# Mutating a minibinder against a bacterial DUF2750 protein

The surface this binder covers is mostly helical, with hydrophobic side chains bordered by charged residues on nearby loops and strands. It belongs to a bacterial DUF2750 domain-containing protein, and the binder is an 86-residue helical minibinder.

Target sequence: MEFKHEVENNFADIIQEYQFNLIKVNEDEIMLLHPNYALTIWKSREGIDIYYLFLHSLEKVKITNFLFSNYEKELLANIIPANNLVDKISNSLLIHARGLSKYFPELLSGQNDWIKDFKENKFYNEPRAINKDEYSAYKTNINGKKIEGFQNEI

Starting binder: SFEEEFNETAGEIEELIAAIQAAGEPDEELMADLRVWLVVILNAVGLMQEYVPLVFAAKTPEALVAVAKRVVKRSKEKKRELVRNR

Backbone model:
């Protein structure tokens, strides 16, 4: 199953509720573009990585481990066993979709309250420039779209 | 890099194991920290489904340390497999 399809399926409610535009960056990376920011979702070897992209600066931070540190143990403890690699990736995406919706609705809505917590978290990392594939995907998909409102800074 | 981040994560886990064993009594903050770092390493090597249930079923410091040692050992084996297969 294509990674884009796995993200579409598991993030369907988030994509609709927060008005993301889903963009295939490459075979292992999907961008969820919001008017105020973007999330990128990576199939990194056999795990899932999530980055937050600041549209003002075109810089990103890895939020995967910060998110795990804020998910309640009940979410993590209720992982459904899977019999194959495709379903293992799908389950990891589902954990993040549920976790983001429940614990980070402000982040998803484009608010910046999470940034203070992130800067104080042990998994903080310095912003770095997006790569060429991400830039190309972003540039191609903002043609004809308005970038509106407050842009978060770190 | 993947290997650099893995080694740092494994090191944090080893430090937390030592701190939990030195505490003399259950320390919920240290145990919660250890569980988060175990989730981090398991995600990195694709072993969450196999081991995260064991991580959260371990209720005592001794049980959690035993699970943590198994996770580190298995994660190092998986890391070598993933590096070899690149």
């Amino acid at each position: 199953m294509e990674f884009k399809h796995e993200v579409e399926n598991n993030f369907a409610d988030i994509i609709q509720e927060y008005q993301f535009n889903l963009i295939k960056v490459n075979e292992d990376e999907i961008m969820l573009l919001h008017p105020n920011y973007a999330l990128t979702i990576w199939k990194s070897r056999e795990g899932i990585d999530i980055y937050y992209l600041f549209l003002h600066s075109l810089e990103k931070v890895k939020i995967t481990n910060f998110l795990f540190s804020n998910y309640e143990k009940e979410l993590l403890a209720n992982i459904i066993p899977a019999n194959n690699l495709v379903d293992k990736i799908s389950n990891s995406l589902l954990i993040h979709a549920r976790g983001l919706s429940k614990y980070f609705p402000e982040l998803l809505s484009g608010q910046n309250d999470w940034i203070k917590d992130f800067k104080e978290n042990k998994f903080y990392n310095e912003p770095r420039a997006i790569n060429k594939d991400e830039y190309s995907a972003y540039k191609t998909n903002i043609n004809g779209k308005k970038i509106e409102g407050f842009q978060n800074e770190i | 890099s993947f290997e650099e981040e893995f080694n740092e994560t494994a090191g944090e886990i080893e430090e937390l194991i030592a701190a939990i064993q030195a505490a003399g009594e259950p320390d919920e903050e240290l145990m919660a920290d250890l569980r988060v770092w175990l989730v981090v390493i398991l995600n990195a090597v694709g072993l969450m489904q196999e081991y995260v249930p064991l991580v959260f079923a371990a209720k005592t410091p001794e049980a959690l340390v035993a699970v943590a040692k198994r996770v580190v050992k298995r994660s190092k084996e998986k890391k070598r497999e993933l590096v070899r297969n690149r």

All structures and binding changes here are computed, and none has been checked by experiment.

At the start, the binder's second and third helices cover the target's Phe68, Leu76, Ile79 and Phe123, while its first and fourth helices reach the target's Arg45, Glu46 and Lys62. Each round mutates the best design so far and is compared with it.

## Round 1: Q49E

Q49E leaves predicted binding about the same and is not kept. In the binder's third helix, Gln49 lies against the target's Ile79 and Ala82. Glutamate also reaches the target's Pro81 and Lys88 and hydrogen-bonds to its Asn91. Losses elsewhere may offset this: binder Phe2 leaves target Arg45, and binder Asn43 loses its hydrogen bond to the backbone of target Ile48.

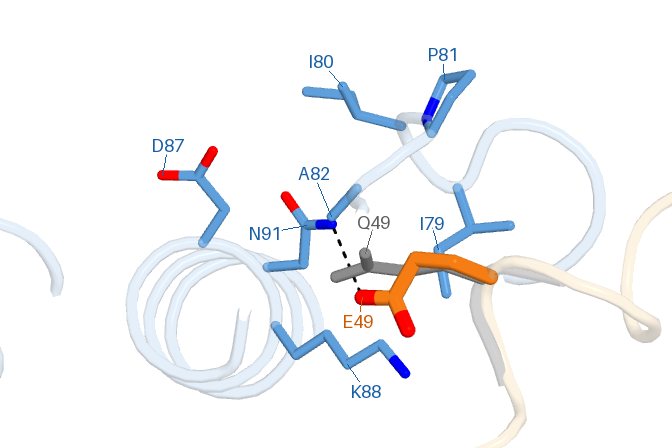
Q49E near the target's Ile79, Lys88 and Asn91, with the old side chain gray, the new one orange and target residues blue. Here and below, any dashes link polar atoms that lie close in one sampled model; the text goes by what most predictions agree on, which may be fewer bonds.

## Round 2: W37Y

W37Y is predicted to strengthen binding and becomes the best design so far. Both side chains, on the binder's second helix, rest against the target's Lys122 and Phe123. The smaller ring may fit more comfortably between the lysine's aliphatic stem and the phenyl ring, but the unchanged partners don't establish why.

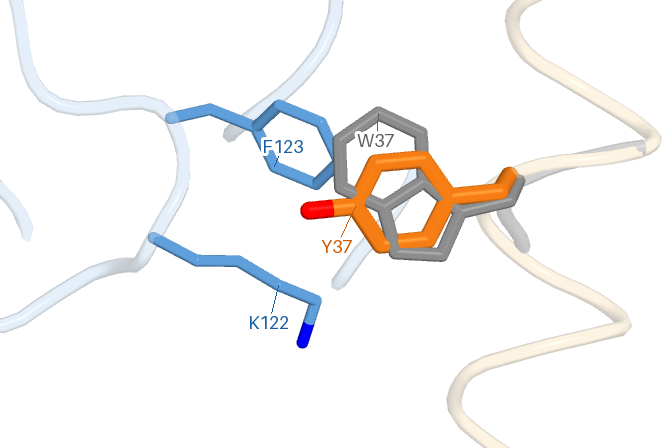
W37Y beside the target's Lys122 and Phe123.

## Round 3: K79E

With K79E, predicted binding hardly moves, so lysine stays. The mutation reverses a charge on the binder's fourth helix, but neither side chain makes a lasting contact with the target in this design.

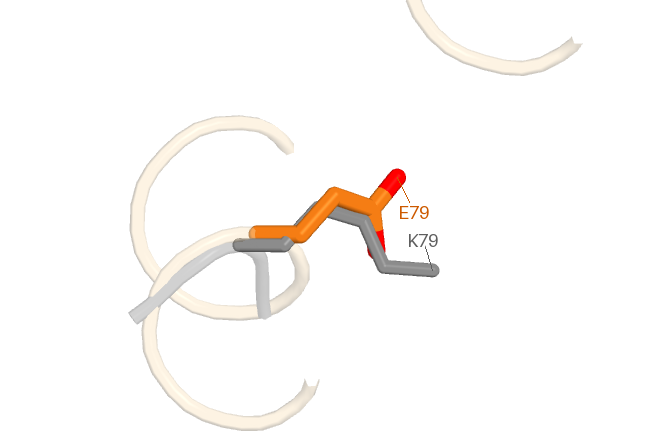
K79E, with no target residue near enough to draw.

## Round 4: K78H

K78H makes no appreciable difference to the modelled interface and is dropped. Binder Lys78, in the fourth helix, forms a salt bridge with target Glu46. Histidine hydrogen-bonds to the same glutamate, so one polar interaction replaces another.

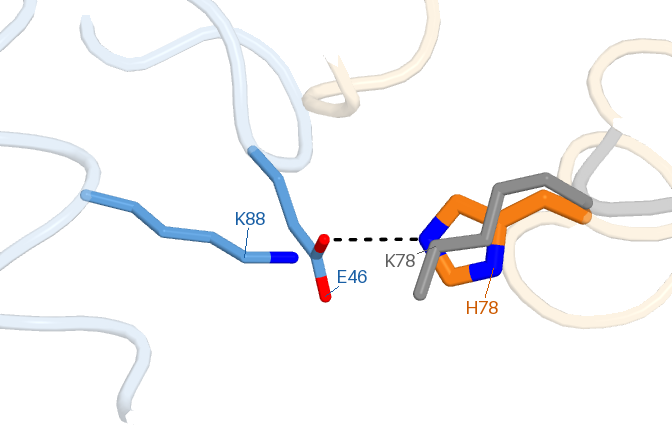
K78H with the target's Glu46 and Lys88.

## Round 5: F56W

F56W is predicted to weaken binding, and phenylalanine stays. From the binder's third helix, either ring leans on the target's Lys73 and Leu76. The bulkier indole finds no new partner and may fit this helical surface less well, though the contacts alone don't show that.

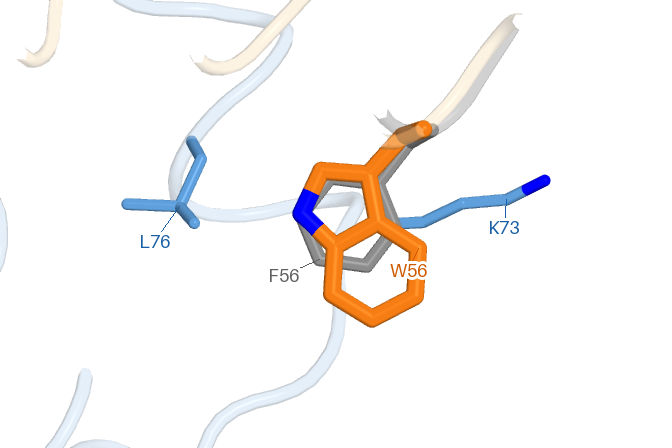
F56W against the target's Lys73 and Leu76.

## Round 6: R86A

Predicted binding is essentially unchanged by R86A, which is not retained. The binder's C-terminal Arg86 sits near target Arg45, and alanine removes that positive pairing without making contacts of its own. Any repulsion there appears to cost little.

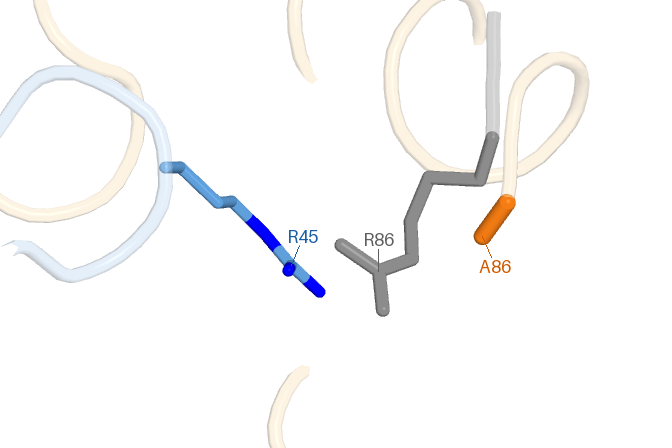
R86A near the target's Arg45.

## Round 7: Y37H/V39A/M48V/Q49L

Y37H/V39A/M48V/Q49L makes predicted binding far weaker and is discarded. Beforehand, binder Tyr37 meets target Lys122 and Phe123, binder Val39 and Met48 share target Phe68, and binder Gln49 lies along target Ile79, Ala82, Lys88 and Asn91. The mutant cannot be placed reliably, so its contacts are unknown. Shrinking several packing side chains could leave gaps, but no single mutation can be blamed.

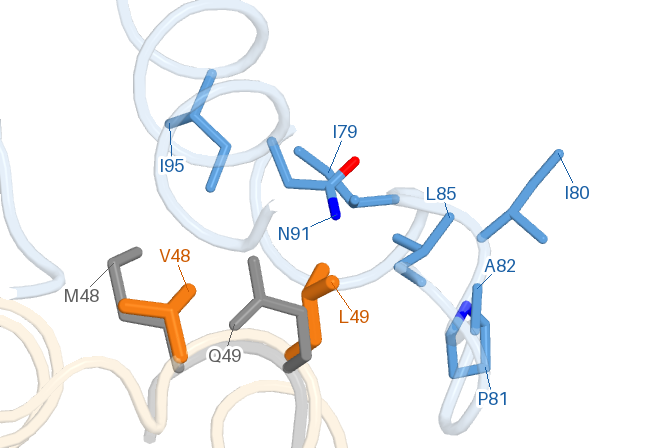
Q49L and M48V near the target's Ile79, Ala82, Asn91 and Ile95.

## Round 8: F2L/Y37F/N43H/M48D

The modelled interface deteriorates sharply with F2L/Y37F/N43H/M48D, and the set is rejected. No dependable binding arrangement emerges. Aspartate puts a charge where binder Met48 touches target Phe68 and Ile79, and histidine replaces binder Asn43, which hydrogen-bonds to the backbone of target Ile48. Either could be costly, although the mutations facing the target's Arg45 and Phe123 may also contribute.

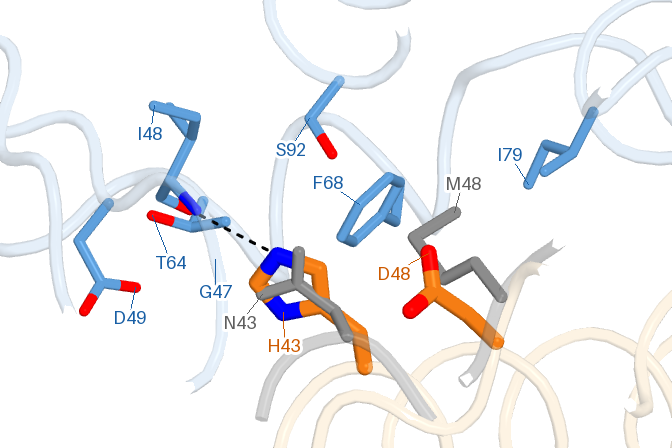
N43H and M48D near the target's Ile48, Phe68 and Ile79.

## Round 9: A44N

A44N has little effect on predicted binding and is left out. Binder Ala44, in the second helix, only grazes target Arg45, and asparagine merely brushes that residue and target Ser44. A new hydrogen bond between binder Glu5 and target Asn65 brings no evident benefit.

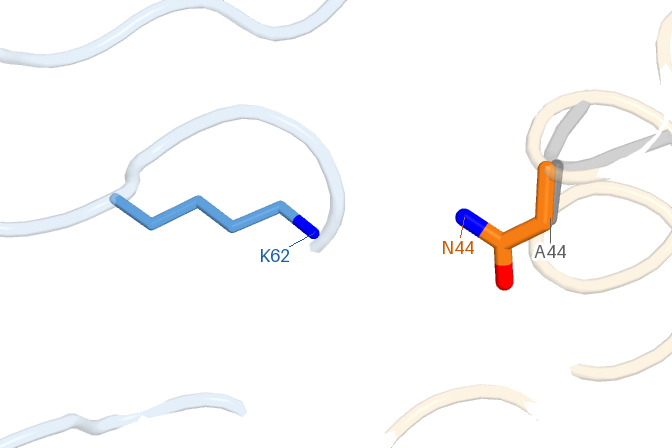
A44N with the target's Lys62.

## Round 10: V39T/N43R/M48D/K59Q

V39T/N43R/M48D/K59Q is predicted to weaken binding greatly and goes no further. The binder's position becomes uncertain. Its Val39, Asn43 and Met48 all touch target Phe68, and their replacements are polar or charged, a plausible mismatch for that ring. Removing the positive charge of binder Lys59 near target Lys73 does not rescue the set. M48D recurs from round 8 but is never tested alone.

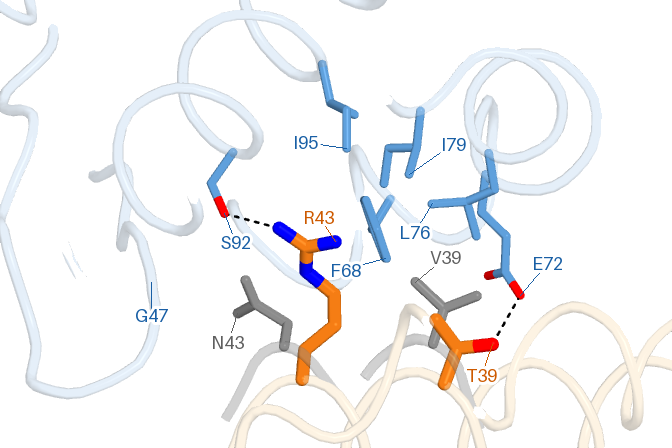
N43R and V39T near the target's Phe68, Glu72 and Leu76.

## Round 11: K78E

The modelled interface is about as good with K78E, which is not adopted. Binder residue 78 loses its salt bridge to target Glu46 and finds no other partner, while binder Arg86 moves away from target Arg45. Tolerating a charge reversal suggests the bridge contributes little.

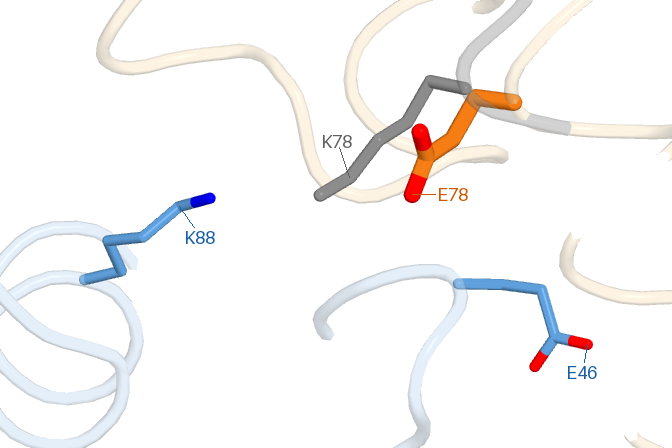
K78E with the target's Glu46 and Lys88.

## Round 12: F2L

F2L neither strengthens nor weakens predicted binding noticeably, so Phe2 remains. This ring in the binder's first helix rests on target Arg45, which leucine only skims. Binder Pro53 gains contact with target Ile79, and binder Lys59 and Arg86 part from nearby positive charges, possibly compensating.

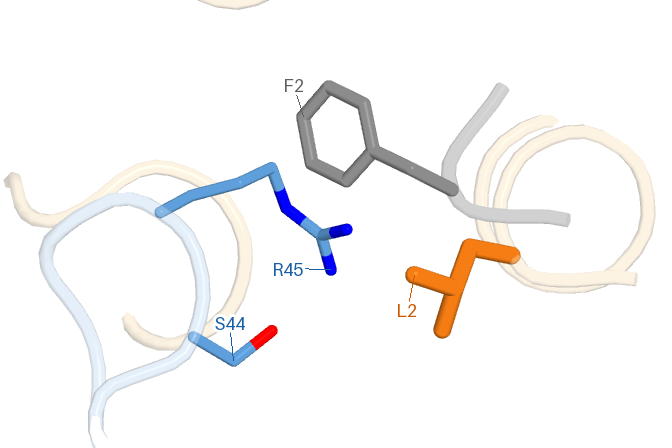
F2L beside the target's Ser44 and Arg45.

## Round 13: F56P

Predicted binding is much weaker with F56P, and it is discarded. Proline keeps the contact with target Leu76 but loses target Lys73. It also lacks a backbone NH and may distort the binder's third helix. Consistent with a shift, binder Gly46 loses its backbone hydrogen bond to target Lys88, and binder Gln49 leaves target Ile79. New contacts with the target's Glu72, Leu76 and Ile79 do not make up the difference.

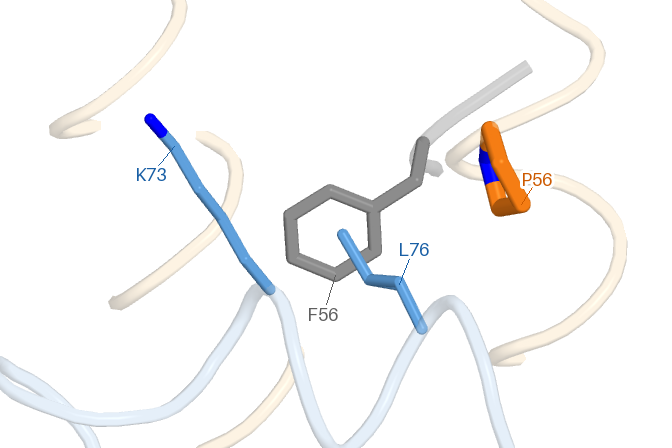
F56P with the target's Lys73 and Leu76.

## Round 14: S75A

S75A leaves predicted binding level and is not carried forward. Alanine generally suits a helix, but neither it nor serine engages the target from this spot in the binder's fourth helix.

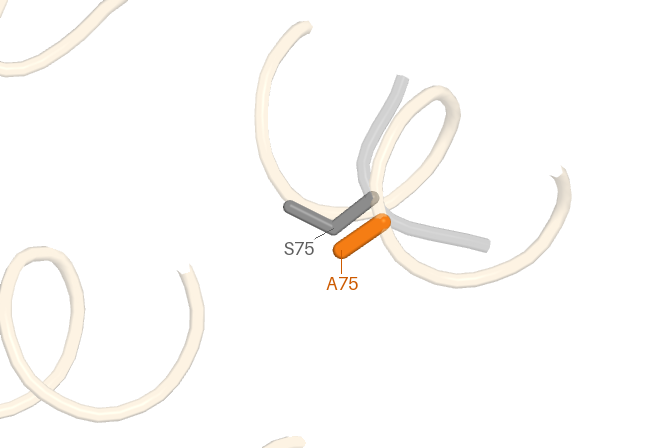
S75A, with no target residue within drawing range.

## Round 15: K78Q

No real change in predicted binding follows K78Q, so lysine stays. The binder's salt bridge to target Glu46 gives way to a glancing contact. With histidine and glutamate also tolerated, this position seems largely indifferent to charge.

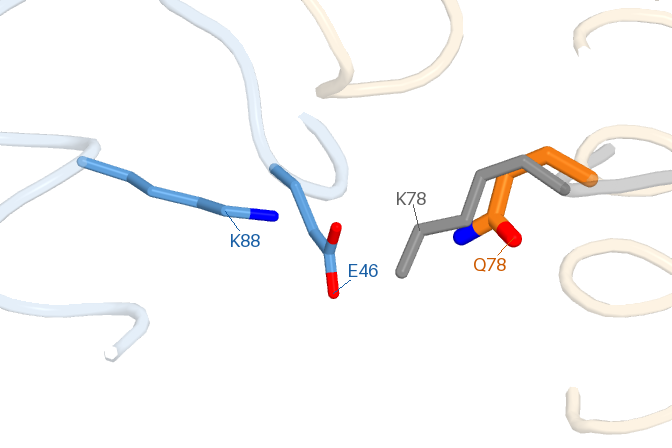
K78Q with the target's Glu46 and Lys88.

## Round 16: V36I/M48L/Q49H/F56Y

V36I/M48L/Q49H/F56Y gives much the same predicted binding and is set aside. Binder Ile36 keeps valine's partners, target Ser69 and Phe123. Binder Leu48 holds target Ile79 but loses target Phe68. Binder His49 hydrogen-bonds to the target's Ser92 and Lys88 backbone, and binder Tyr56 adds target Ala77 to phenylalanine's contacts. These replacements are tolerated together, though individual gains and losses could be cancelling.

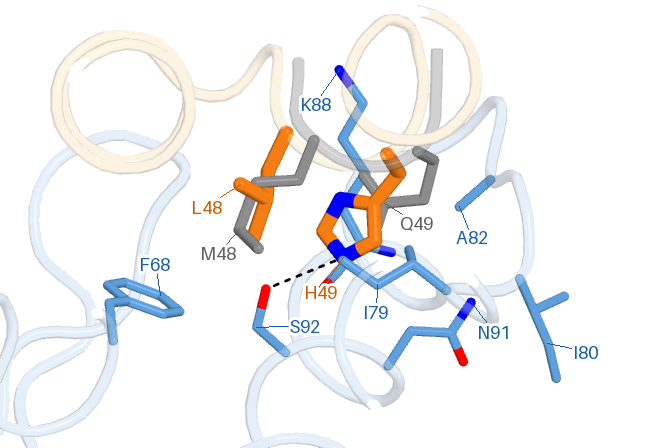
Q49H and M48L near the target's Phe68, Ile79, Lys88 and Ser92.

## Round 17: L82K

With L82K the modelled interface holds steady, and the mutation is not kept. Leu82, in the binder's fourth helix, touches target Glu46. Lysine adds a salt bridge to it and lies along target Arg45. Water competes for exposed charges, which may explain why the bridge earns so little.

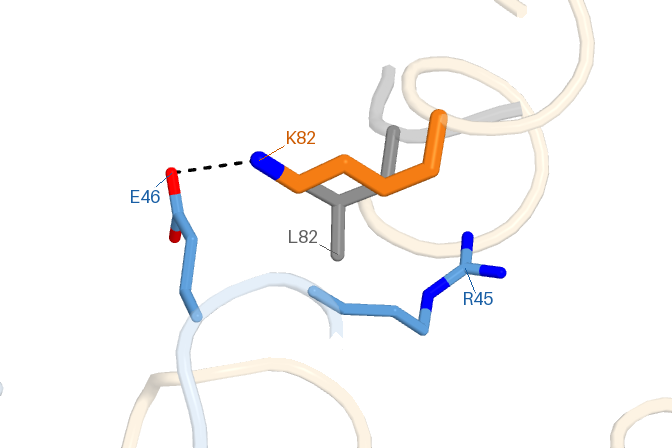
L82K beside the target's Arg45 and Glu46.

## Round 18: R86K

R86K leaves predicted binding where it was and is dropped. The binder's terminus stays positive but now makes only slight contact with target Arg45. As with alanine, this end seems to matter little.

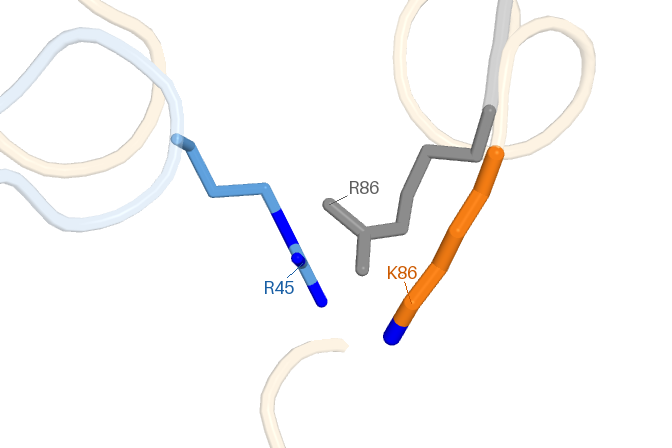
R86K near the target's Arg45.

## Round 19: V36I/L42G/K69R/K79E

V36I/L42G/K69R/K79E is predicted to strengthen binding and becomes the best design so far. Binder Ile36 still meets target Ser69 and Phe123, while binder positions 42 and 69 make no persistent target contact before or after. Binder Glu79 now forms a salt bridge with target Arg45, binder Ala44 hydrogen-bonds to that arginine through its backbone, and binder Arg86 moves away from it.

Better pairing around the arginine is a plausible explanation. However, K79E alone formed no bridge and gave no predicted gain, so the credit belongs to the combination.

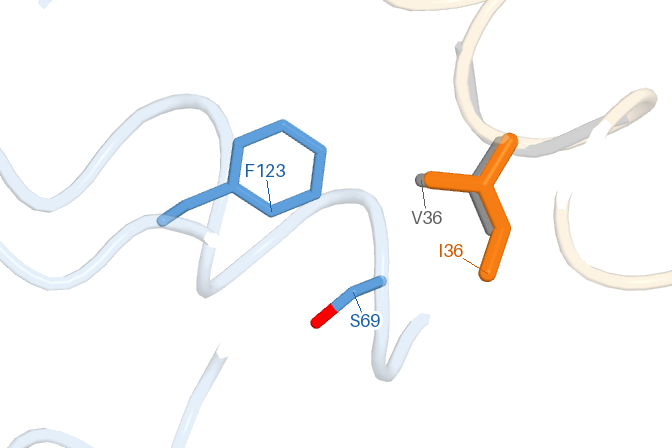
V36I against the target's Ser69 and Phe123.

## The final design

The best design overall carries V36I/W37Y/L42G/K69R/K79E. Its predicted binding is far stronger than the starting binder's, and its interface is modelled with confidence.

Final binder: SFEEEFNETAGEIEELIAAIQAAGEPDEELMADLRIYLVVIGNAVGLMQEYVPLVFAAKTPEALVAVARRVVKRSKEKERELVRNR

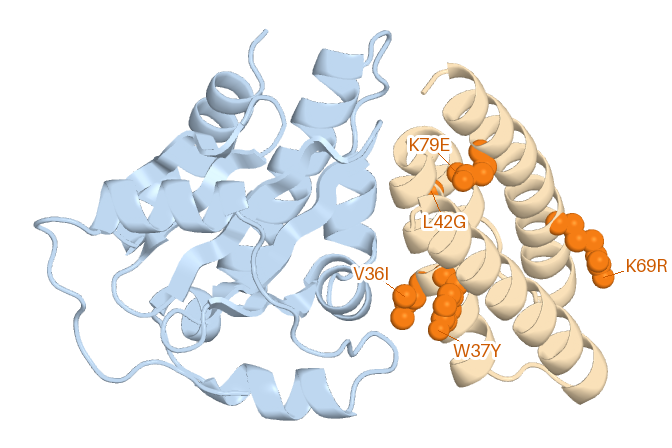
The final complex, with the target pale blue, the binder pale orange and side chains that differ from the start as orange spheres.

## What this target wants

The predictions favor a largely nonpolar core from the binder's second and third helices. Binder positions 36, 37 and 40 surround target Phe123, with tyrosine preferred over tryptophan at 37 and small branched hydrophobes at the others. Binder Val39, Met48 and Val52 cover the target's Phe68, Leu76 and Ile79. At binder position 56, phenylalanine is favored, and tyrosine is tolerated in combination.

The favored models also retain hydrogen bonds from binder Asn43 to the backbone of target Ile48, and from the backbone of binder Gly46 to target Lys88. Binder position 49 accepts several polar side chains. Acidic binder residues 5, 33 and 79 pair with the target's Lys62, Lys122 and Arg45, although only 79 was varied and its benefit is not isolated. Single mutations at binder positions 78, 82 and 86 change predicted binding little.

The predictions argue against tryptophan or proline at binder position 56. More tentatively, since the evidence comes from combined mutations, they also argue against shrinking or charging several side chains around target Phe68.